The starting design is a 93-residue minibinder that lays a helix and a strand against a DUF4286 family protein from a Saprospiraceae bacterium. The target sequence may be a single domain of that protein.

Target: MISYNVSVTIDSEIEQEWVEWMKTIHIPDVMATGCFTEYRFYKLMKPEDEEGLTFIMQYKALTMEDYHRYSTDHAPALQQETHKRYKDRFVAFRTIMVEV

Starting design: GDFDAEDLEELLEENGLEYEEIGDGKYEVYFYDASVDELFEILVKIQQLKFRKPVTREFVLKFVFYDSDGKVTKQAKATLKPNDGEFDVEFLN

Modelled complex:
């Protein structure tokens, strides 16, 4: 089982819009690729002196091949949609982990 | 201001991390008897700093994990690039 994790820090001013877009458009589009079997979407609880809001997405793939298919065939277009809509309003990083 | 080497080094030092600059913009960061959770914590802090300060040059951080016997147990790499609101982290075992 592969966990594809995305950590995103966003402008606090766009929280409501971004969360709604994630839930109603982006996450459904990612799941519709058929590369992942489940997801979880979290807001990171942060200390008092935080700037920006951080969220974590976890997508589960059965195999590394499923993740590679996502990365090659789907990720560029889906990431382009995010950059088009939210350019300069977020920073993201990604990790790939195997469940042990 | 812009995300530079001083910002990165200060972040590592403030978090008590031992590191070495192994090339221009290239760092090795050392974890001792540590978990992947500790790596995630520092990566989120790097992400938050990058959110406030645009990256103007490439930085490469190699994270090296040692056990109590001094053996390398894990390695990971994060690459920060200019004009990119994203960075990838890969495990190198």
């Amino acid at each position: 089982m592969i966990s594809y994790n995305v950590s995103v820090t966003i402008d606090s001013e766009i929280e409501q819009e971004w969360v709604e877009w994630m839930k109603t458009i982006h996450i459904p589009d990612v799941m519709a690729t058929g590369c992942f079997t489940e997801y979880r979407f979290y807001k990171l609880m942060k200390p008092e002196d935080e700037e920006g809001l951080t969220f974590i997405m976890q997508y589960k793939a059965l195999t590394m091949e499923d993740y590679h298919r996502y990365s090659t065939d789907h990720a560029p277009a889906l990431q382009q949609e995010t950059h088009k809509r939210y350019k300069d309003r977020f920073v993201a990083f990604r990790t790939i982990m195997v469940e042990v | 201001g812009d995300f530079d080497a001083e910002d990165l080094e200060e972040l590592l030092e403030e978090n008590g991390l031992e590191y070495e600059e192994i090339g221009d913009g290239k760092y090795e960061v050392y974890f001792y008897d540590a978990s992947v959770d500790e790596l995630f914590e520092i990566l989120v802090k790097i992400q938050q700093l990058k959110f406030r300060k645009p990256v103007t040059r490439e930085f490469v951080l190699k994270f090296v994990f040692y056990d109590s016997d001094g053996k390398v147990t894990k390695q990971a790499k994060a690459t920060l690039k200019p004009n990119d609101g994203e960075f990838d982290v890969e495990f190198l075992n």

The binder's helix 2 lies across target strand residues, including T9, V91 and F93, while its strand 5 and the preceding loop make backbone hydrogen bonds with the target's A92 and R94. All structures and binding outcomes here are computed, and none has been measured. Each round changes the incumbent, the best design so far, and every swap refers to a binder position.

Round 1. Binder V89, in strand 5, makes a backbone hydrogen bond with target R94 and rests against target T95. What does V89L do?

Prediction: The design ranks worse and can no longer be placed reliably on the target. Valine's branching near the backbone favors strands, so leucine may support this pairing less well.

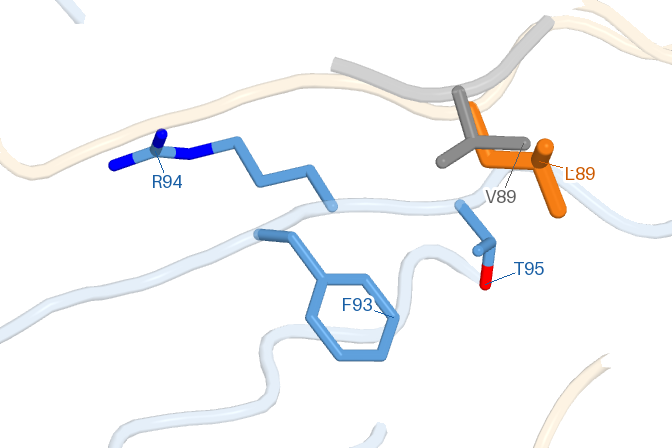
V89L beside target F93, R94 and T95, with the old side chain gray, the new one orange and target residues blue. Only one of the repeated predictions is pictured each time, with dashes for its possible hydrogen bonds; some don't hold up in repeat predictions, and the text doesn't count them.

Round 2. Binder D88, also in strand 5, only grazes target R94. What comes of lengthening it with D88E?

Prediction: The ranking holds about level, and the incumbent stays. The glutamate finds no lasting partner on the target, so its extra reach appears to go unused.

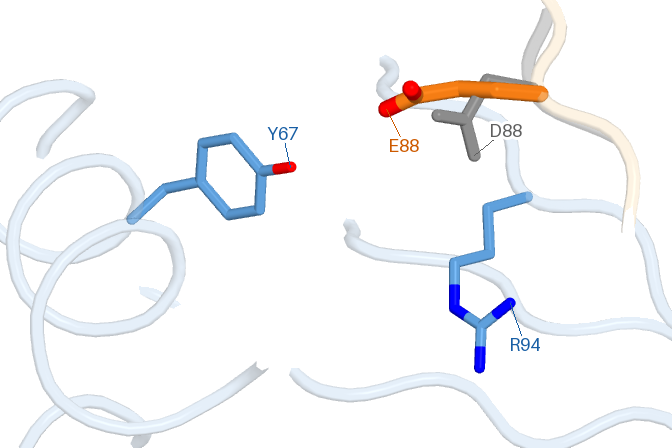
D88E with target Y67 and R94.

Round 3. Binder E86, in strand 5, hydrogen-bonds to target H83, touches A92 and forms a salt bridge with R94. How does E86Y fare?

Prediction: It scores above the incumbent and replaces it. The tyrosine lies against target Q79, H83, F90, A92 and R94, and binder D88 takes over the salt bridge. Broader packing with the charge pair preserved may explain the gain, although binder Q47 loses its hydrogen bond to target T9.

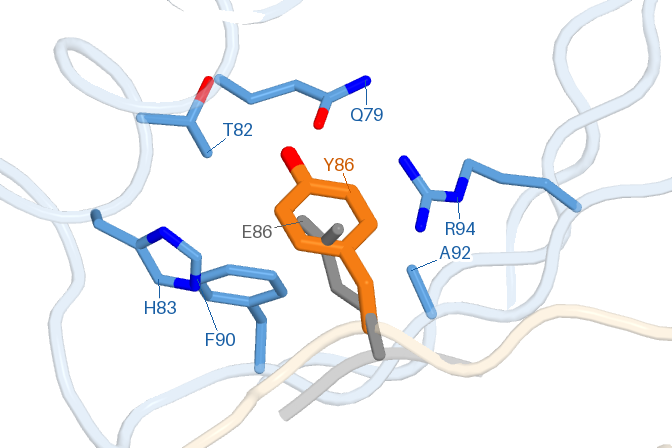
E86Y among target Q79, H83, F90, A92 and R94.

Round 4. Binder Q47, in helix 2, hydrogen-bonds to target S7 and the V91 backbone and presses on V8, T9 and F93, while binder D88 pairs with target R94. What follows from Q47L with D88T?

Prediction: The pair ranks far worse, with no dependable bound arrangement. Giving up both the hydrogen bonds and the salt bridge could be responsible, as could leucine's shape, but the swaps cannot be judged separately.

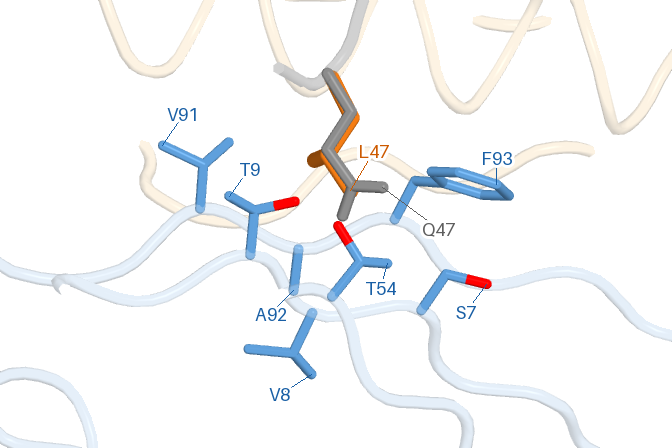
Q47L near target S7, T9, V91 and F93.

Round 5. Binder V44, in helix 2, touches target F93, and binder G85, in the loop before strand 5, bonds to the target's A92 backbone. How do V44I and G85S compare?

Prediction: Together they make a better predicted binder, and both are kept. The longer isoleucine reaches target L44 as well as F93, while the serine retains the backbone bond and adds contact with target F90. Either could help by filling spare room.

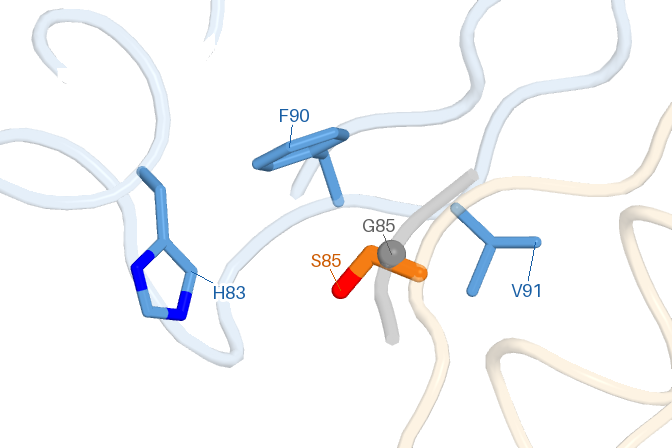
G85S with target H83, F90 and V91.

Round 6. Binder D4, in a loop, has no lasting target contact. Binder Q47 hydrogen-bonds to target S7, T9 and the F93 backbone, and binder F51, in helix 2, covers target T9, I10, D11, G52, F90 and V91. What happens with D4T, Q47I and F51L?

Prediction: The trio is predicted to improve binding and is carried forward. Binder I47 nestles against target V8, T9, V91 and F93 without the hydrogen bonds. Binder L51 leaves target D11 and G52 and meets R89, and binder Q48 now touches target T9. Binder T4 stays clear of the target, so a closer nonpolar fit of the helix seems the likeliest cause, though no swap is isolated.

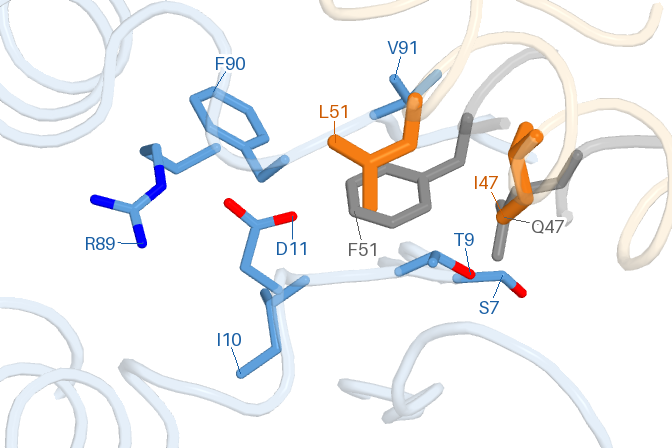
F51L and Q47I against target S7, T9, I10, F90 and V91.

Round 7. Binder Y86 now spreads over target Q79, F90, A92 and R94. Where does Y86S rank?

Prediction: It ranks better and becomes the incumbent. The serine touches target A92 and hydrogen-bonds to R94, and neighboring binder S85 gains a hydrogen bond to target H83. Since both tyrosine and serine have brought gains, bulk seems dispensable here when well-placed polar contacts replace it.

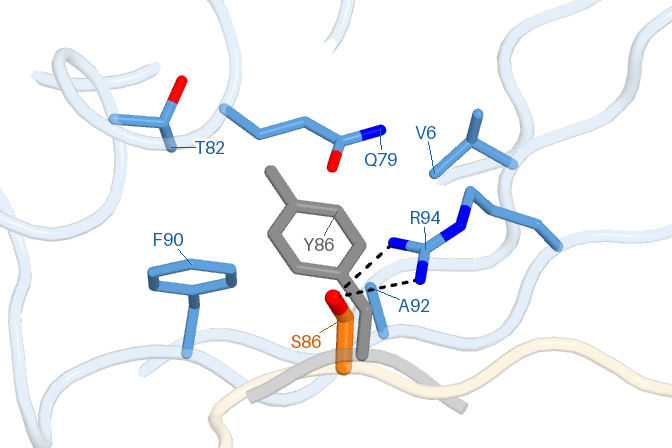
Y86S with target Q79, F90, A92 and R94.

Round 8. Binder L51 sits on target T9, I10 and R89 through V91, while binder S85 hydrogen-bonds to target H83 and the A92 backbone. What is the effect of L51F with S85N?

Prediction: The design scores far below the incumbent and is set aside. The phenylalanine shifts off target F90 toward the target's D11, E51 and G52, and the asparagine trades the H83 bond for one to the F90 backbone. Binder I44 also loses contact with target T54. Either larger side chain might be unseating the binder.

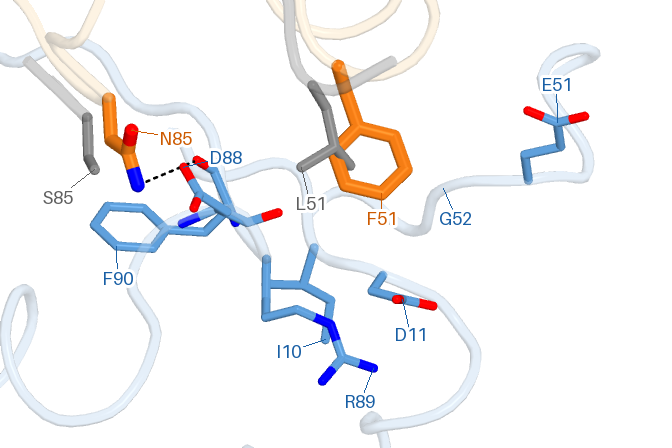
L51F and S85N near target I10, D11, E51, G52 and F90.

Round 9. Binder F40, in helix 2, by now leans only on target T95. What does F40N bring?

Prediction: This swap is predicted to boost binding and is adopted. The asparagine merely brushes target F93 and T95, but binder I44 regains contact with target L44. Removing an underused ring may let the helix settle, though the contacts explain little.

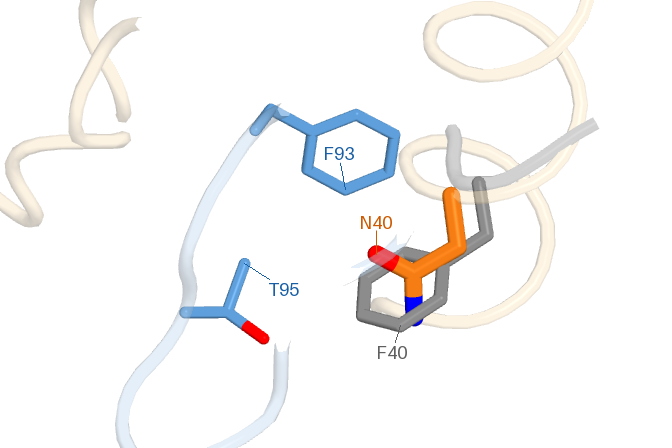
F40N beside target F93 and T95.

Round 10. Binder Q48, in helix 2, touches target T9 and hydrogen-bonds to T54. Does Q48R change the ranking?

Prediction: It ranks about the same, so glutamine stays. Arginine makes the same contacts and forms no salt bridge, suggesting that either long polar side chain will serve.

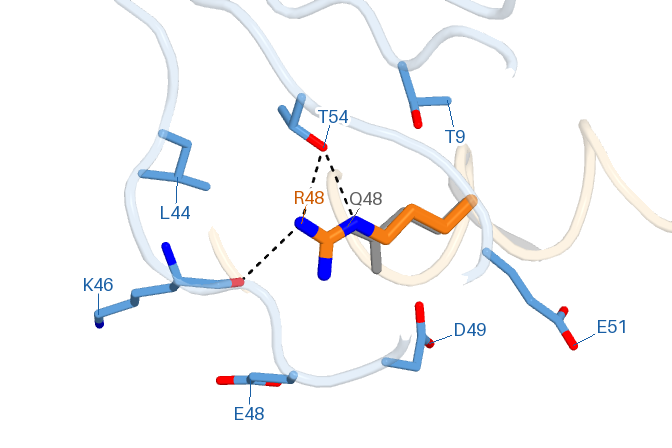
Q48R with target T9, E48, D49, E51 and T54.

Round 11. Binder L43, in helix 2, rests on target F93, and binder S86 hydrogen-bonds to target R94. How does L43V with S86V do?

Prediction: The result is a far poorer predicted binder whose placement is uncertain. Valine is shorter and less suited to a helix than leucine, and it lacks serine's hydroxyl, so either swap could be at fault.

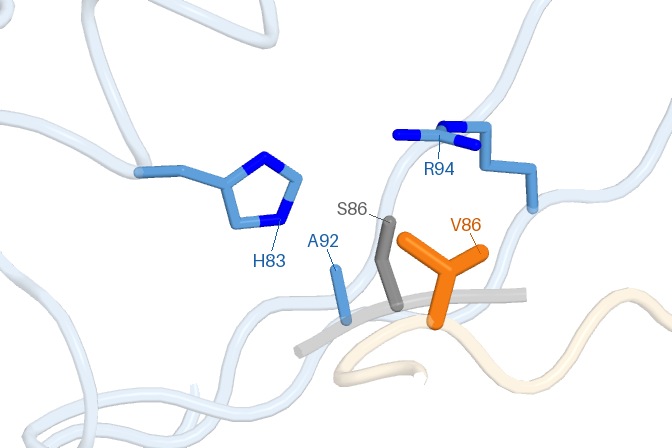
S86V near target H83, A92 and R94.

Round 12. Binder I47 fits against target V8, T9, V91, A92 and F93. What happens on swapping in I47W?

Prediction: The design ranks far worse, and no trustworthy complex emerges. Tryptophan is probably too bulky for this enclosed spot between the helix and the target's strands.

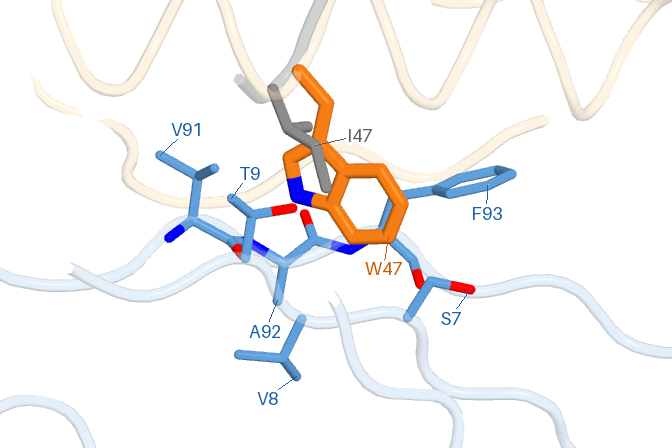
I47W among target V8, T9, V91, A92 and F93.

Round 13. With binder I47 still on that patch, what comes of restoring the starting residue through I47Q?

Prediction: The reversal is predicted to impair binding greatly. Glutamine recovers hydrogen bonds to target S7, T9 and the V91 backbone, but binder Q48 loses target T9 and T54, and binder S85 loses its bond to target H83. The recovered bonds apparently cannot repay the burial of a polar group and the disturbance nearby. This isolates isoleucine's value in the current design.

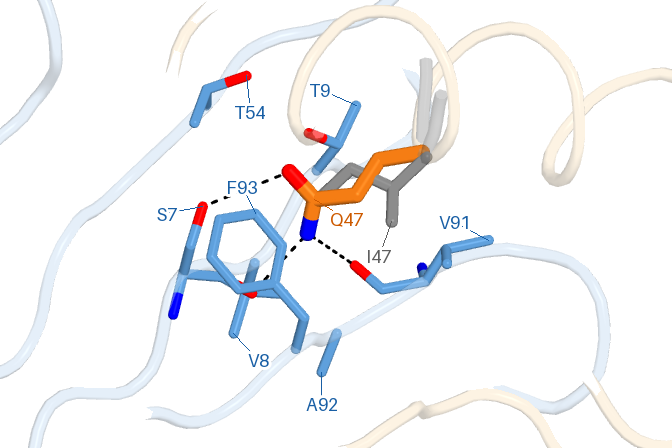
I47Q among target S7, T9, T54, V91 and F93.

Round 14. Binder K26, in strand 2, makes no sustained contact with the target. What does reversing its charge with K26E do?

Prediction: The ranking is essentially unchanged, and lysine is retained. Glutamate also stays out of contact, which probably explains the indifference.

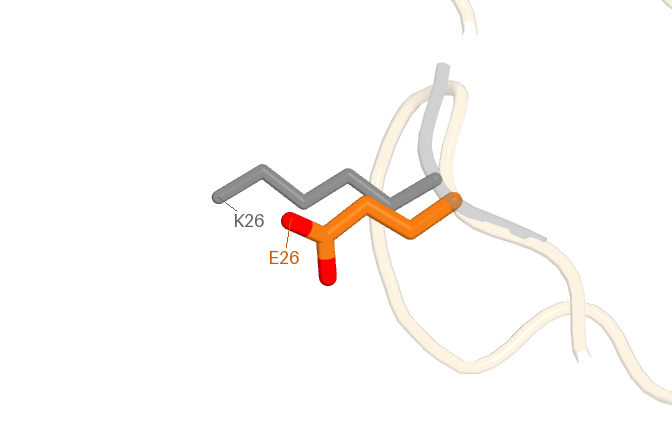
K26E, with no target residue close enough to be drawn.

Round 15. Binder I44 touches target L44, T54 and F93, and binder K50, in helix 2, lies along target V91. How do I44L and K50R fare?

Prediction: They score below the incumbent. The new leucine reaches only target F93, the arginine still lies on V91, and binder S85 loses its bond to target H83. Thinner packing at binder position 44 is a plausible cause, but the arginine may contribute.

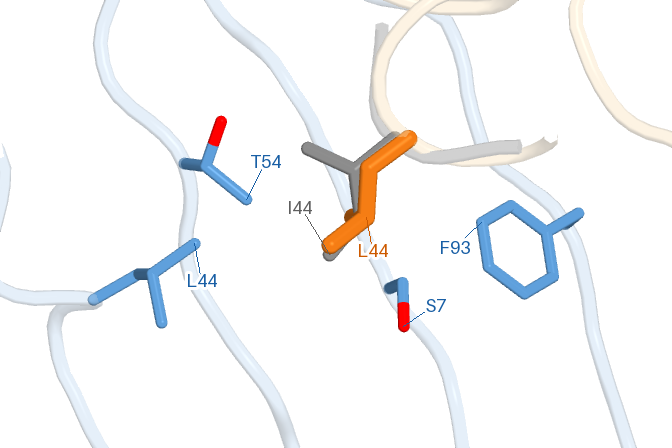
I44L with target S7, L44, T54 and F93.

Round 16. Binder L51 covers target T9, I10 and R89 through V91, and binder R52, in helix 2, forms a salt bridge with target E51. What results from L51K with R52N?

Prediction: The pair is predicted to diminish binding. The lysine gains a salt bridge with target D11 and a hydrogen bond to the target's D88 backbone, but leaves I10. The asparagine hardly reaches target E51, and the bond to target H83 disappears again. The new charge pair seems not to offset these losses.

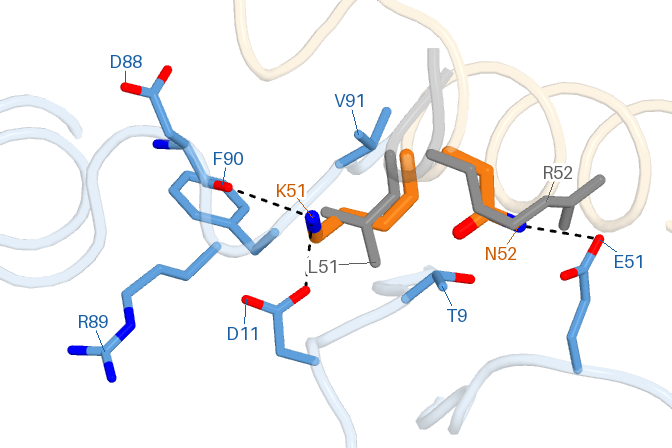
L51K and R52N near target T9, D11, E51, D88 and V91.

Round 17. Binder I47 contacts target V8, T9 and V91 through F93, while binder S86 touches target A92 and hydrogen-bonds to R94. Where does I47M with S86E land?

Prediction: It ranks far worse. The methionine exchanges target V8 for S7, and the glutamate forms a salt bridge with target R94. Meanwhile binder I44 loses target L44, and binder Q48 loses target T9 and T54. The helix appears less well seated, though blame cannot be assigned to one swap.

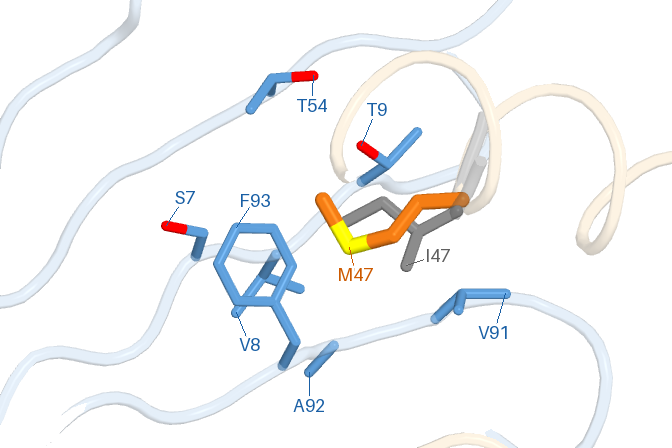
I47M among target S7, V8, T9, V91 and F93.

The best design overall is the incumbent from round 9, which carries D4T, F40N, V44I, Q47I, F51L, G85S and E86S. It ranks far better than the start, and its interface is predicted with confidence.

Final design: GDFTAEDLEELLEENGLEYEEIGDGKYEVYFYDASVDELNEILIKIIQLKLRKPVTREFVLKFVFYDSDGKVTKQAKATLKPNDSSFDVEFLN

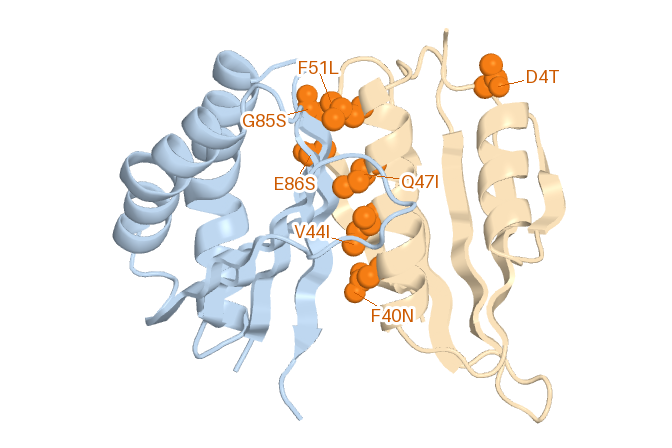
The whole final complex, with the target pale blue, the binder pale orange and side chains that differ from the start as orange spheres.

For this target, the predictions favor a helix with closely fitted aliphatic side chains over target T9, V91 and F93. Isoleucine at binder position 47 has the clearest support: tryptophan and glutamine each rank far worse there. Binder L43, I44 and L51 complete the patch, although their alternatives were tested only alongside other swaps. Around it, the favored design has a long polar residue at 48 for target T54, lysine at 50 along target V91, arginine at 52 for target E51, and asparagine rather than phenylalanine at 40.

The predictions also favor backbone pairing with target A92 and R94 through binder S85, F87 and V89, with valine preferred to leucine at 89. Small hydroxyl side chains at binder 85 and 86 reach target H83 and R94, and binder D88 supplies the salt bridge to R94. They argue against crowding this interface, and against adding hydrogen bonds or charge pairs at the expense of the helix's packing.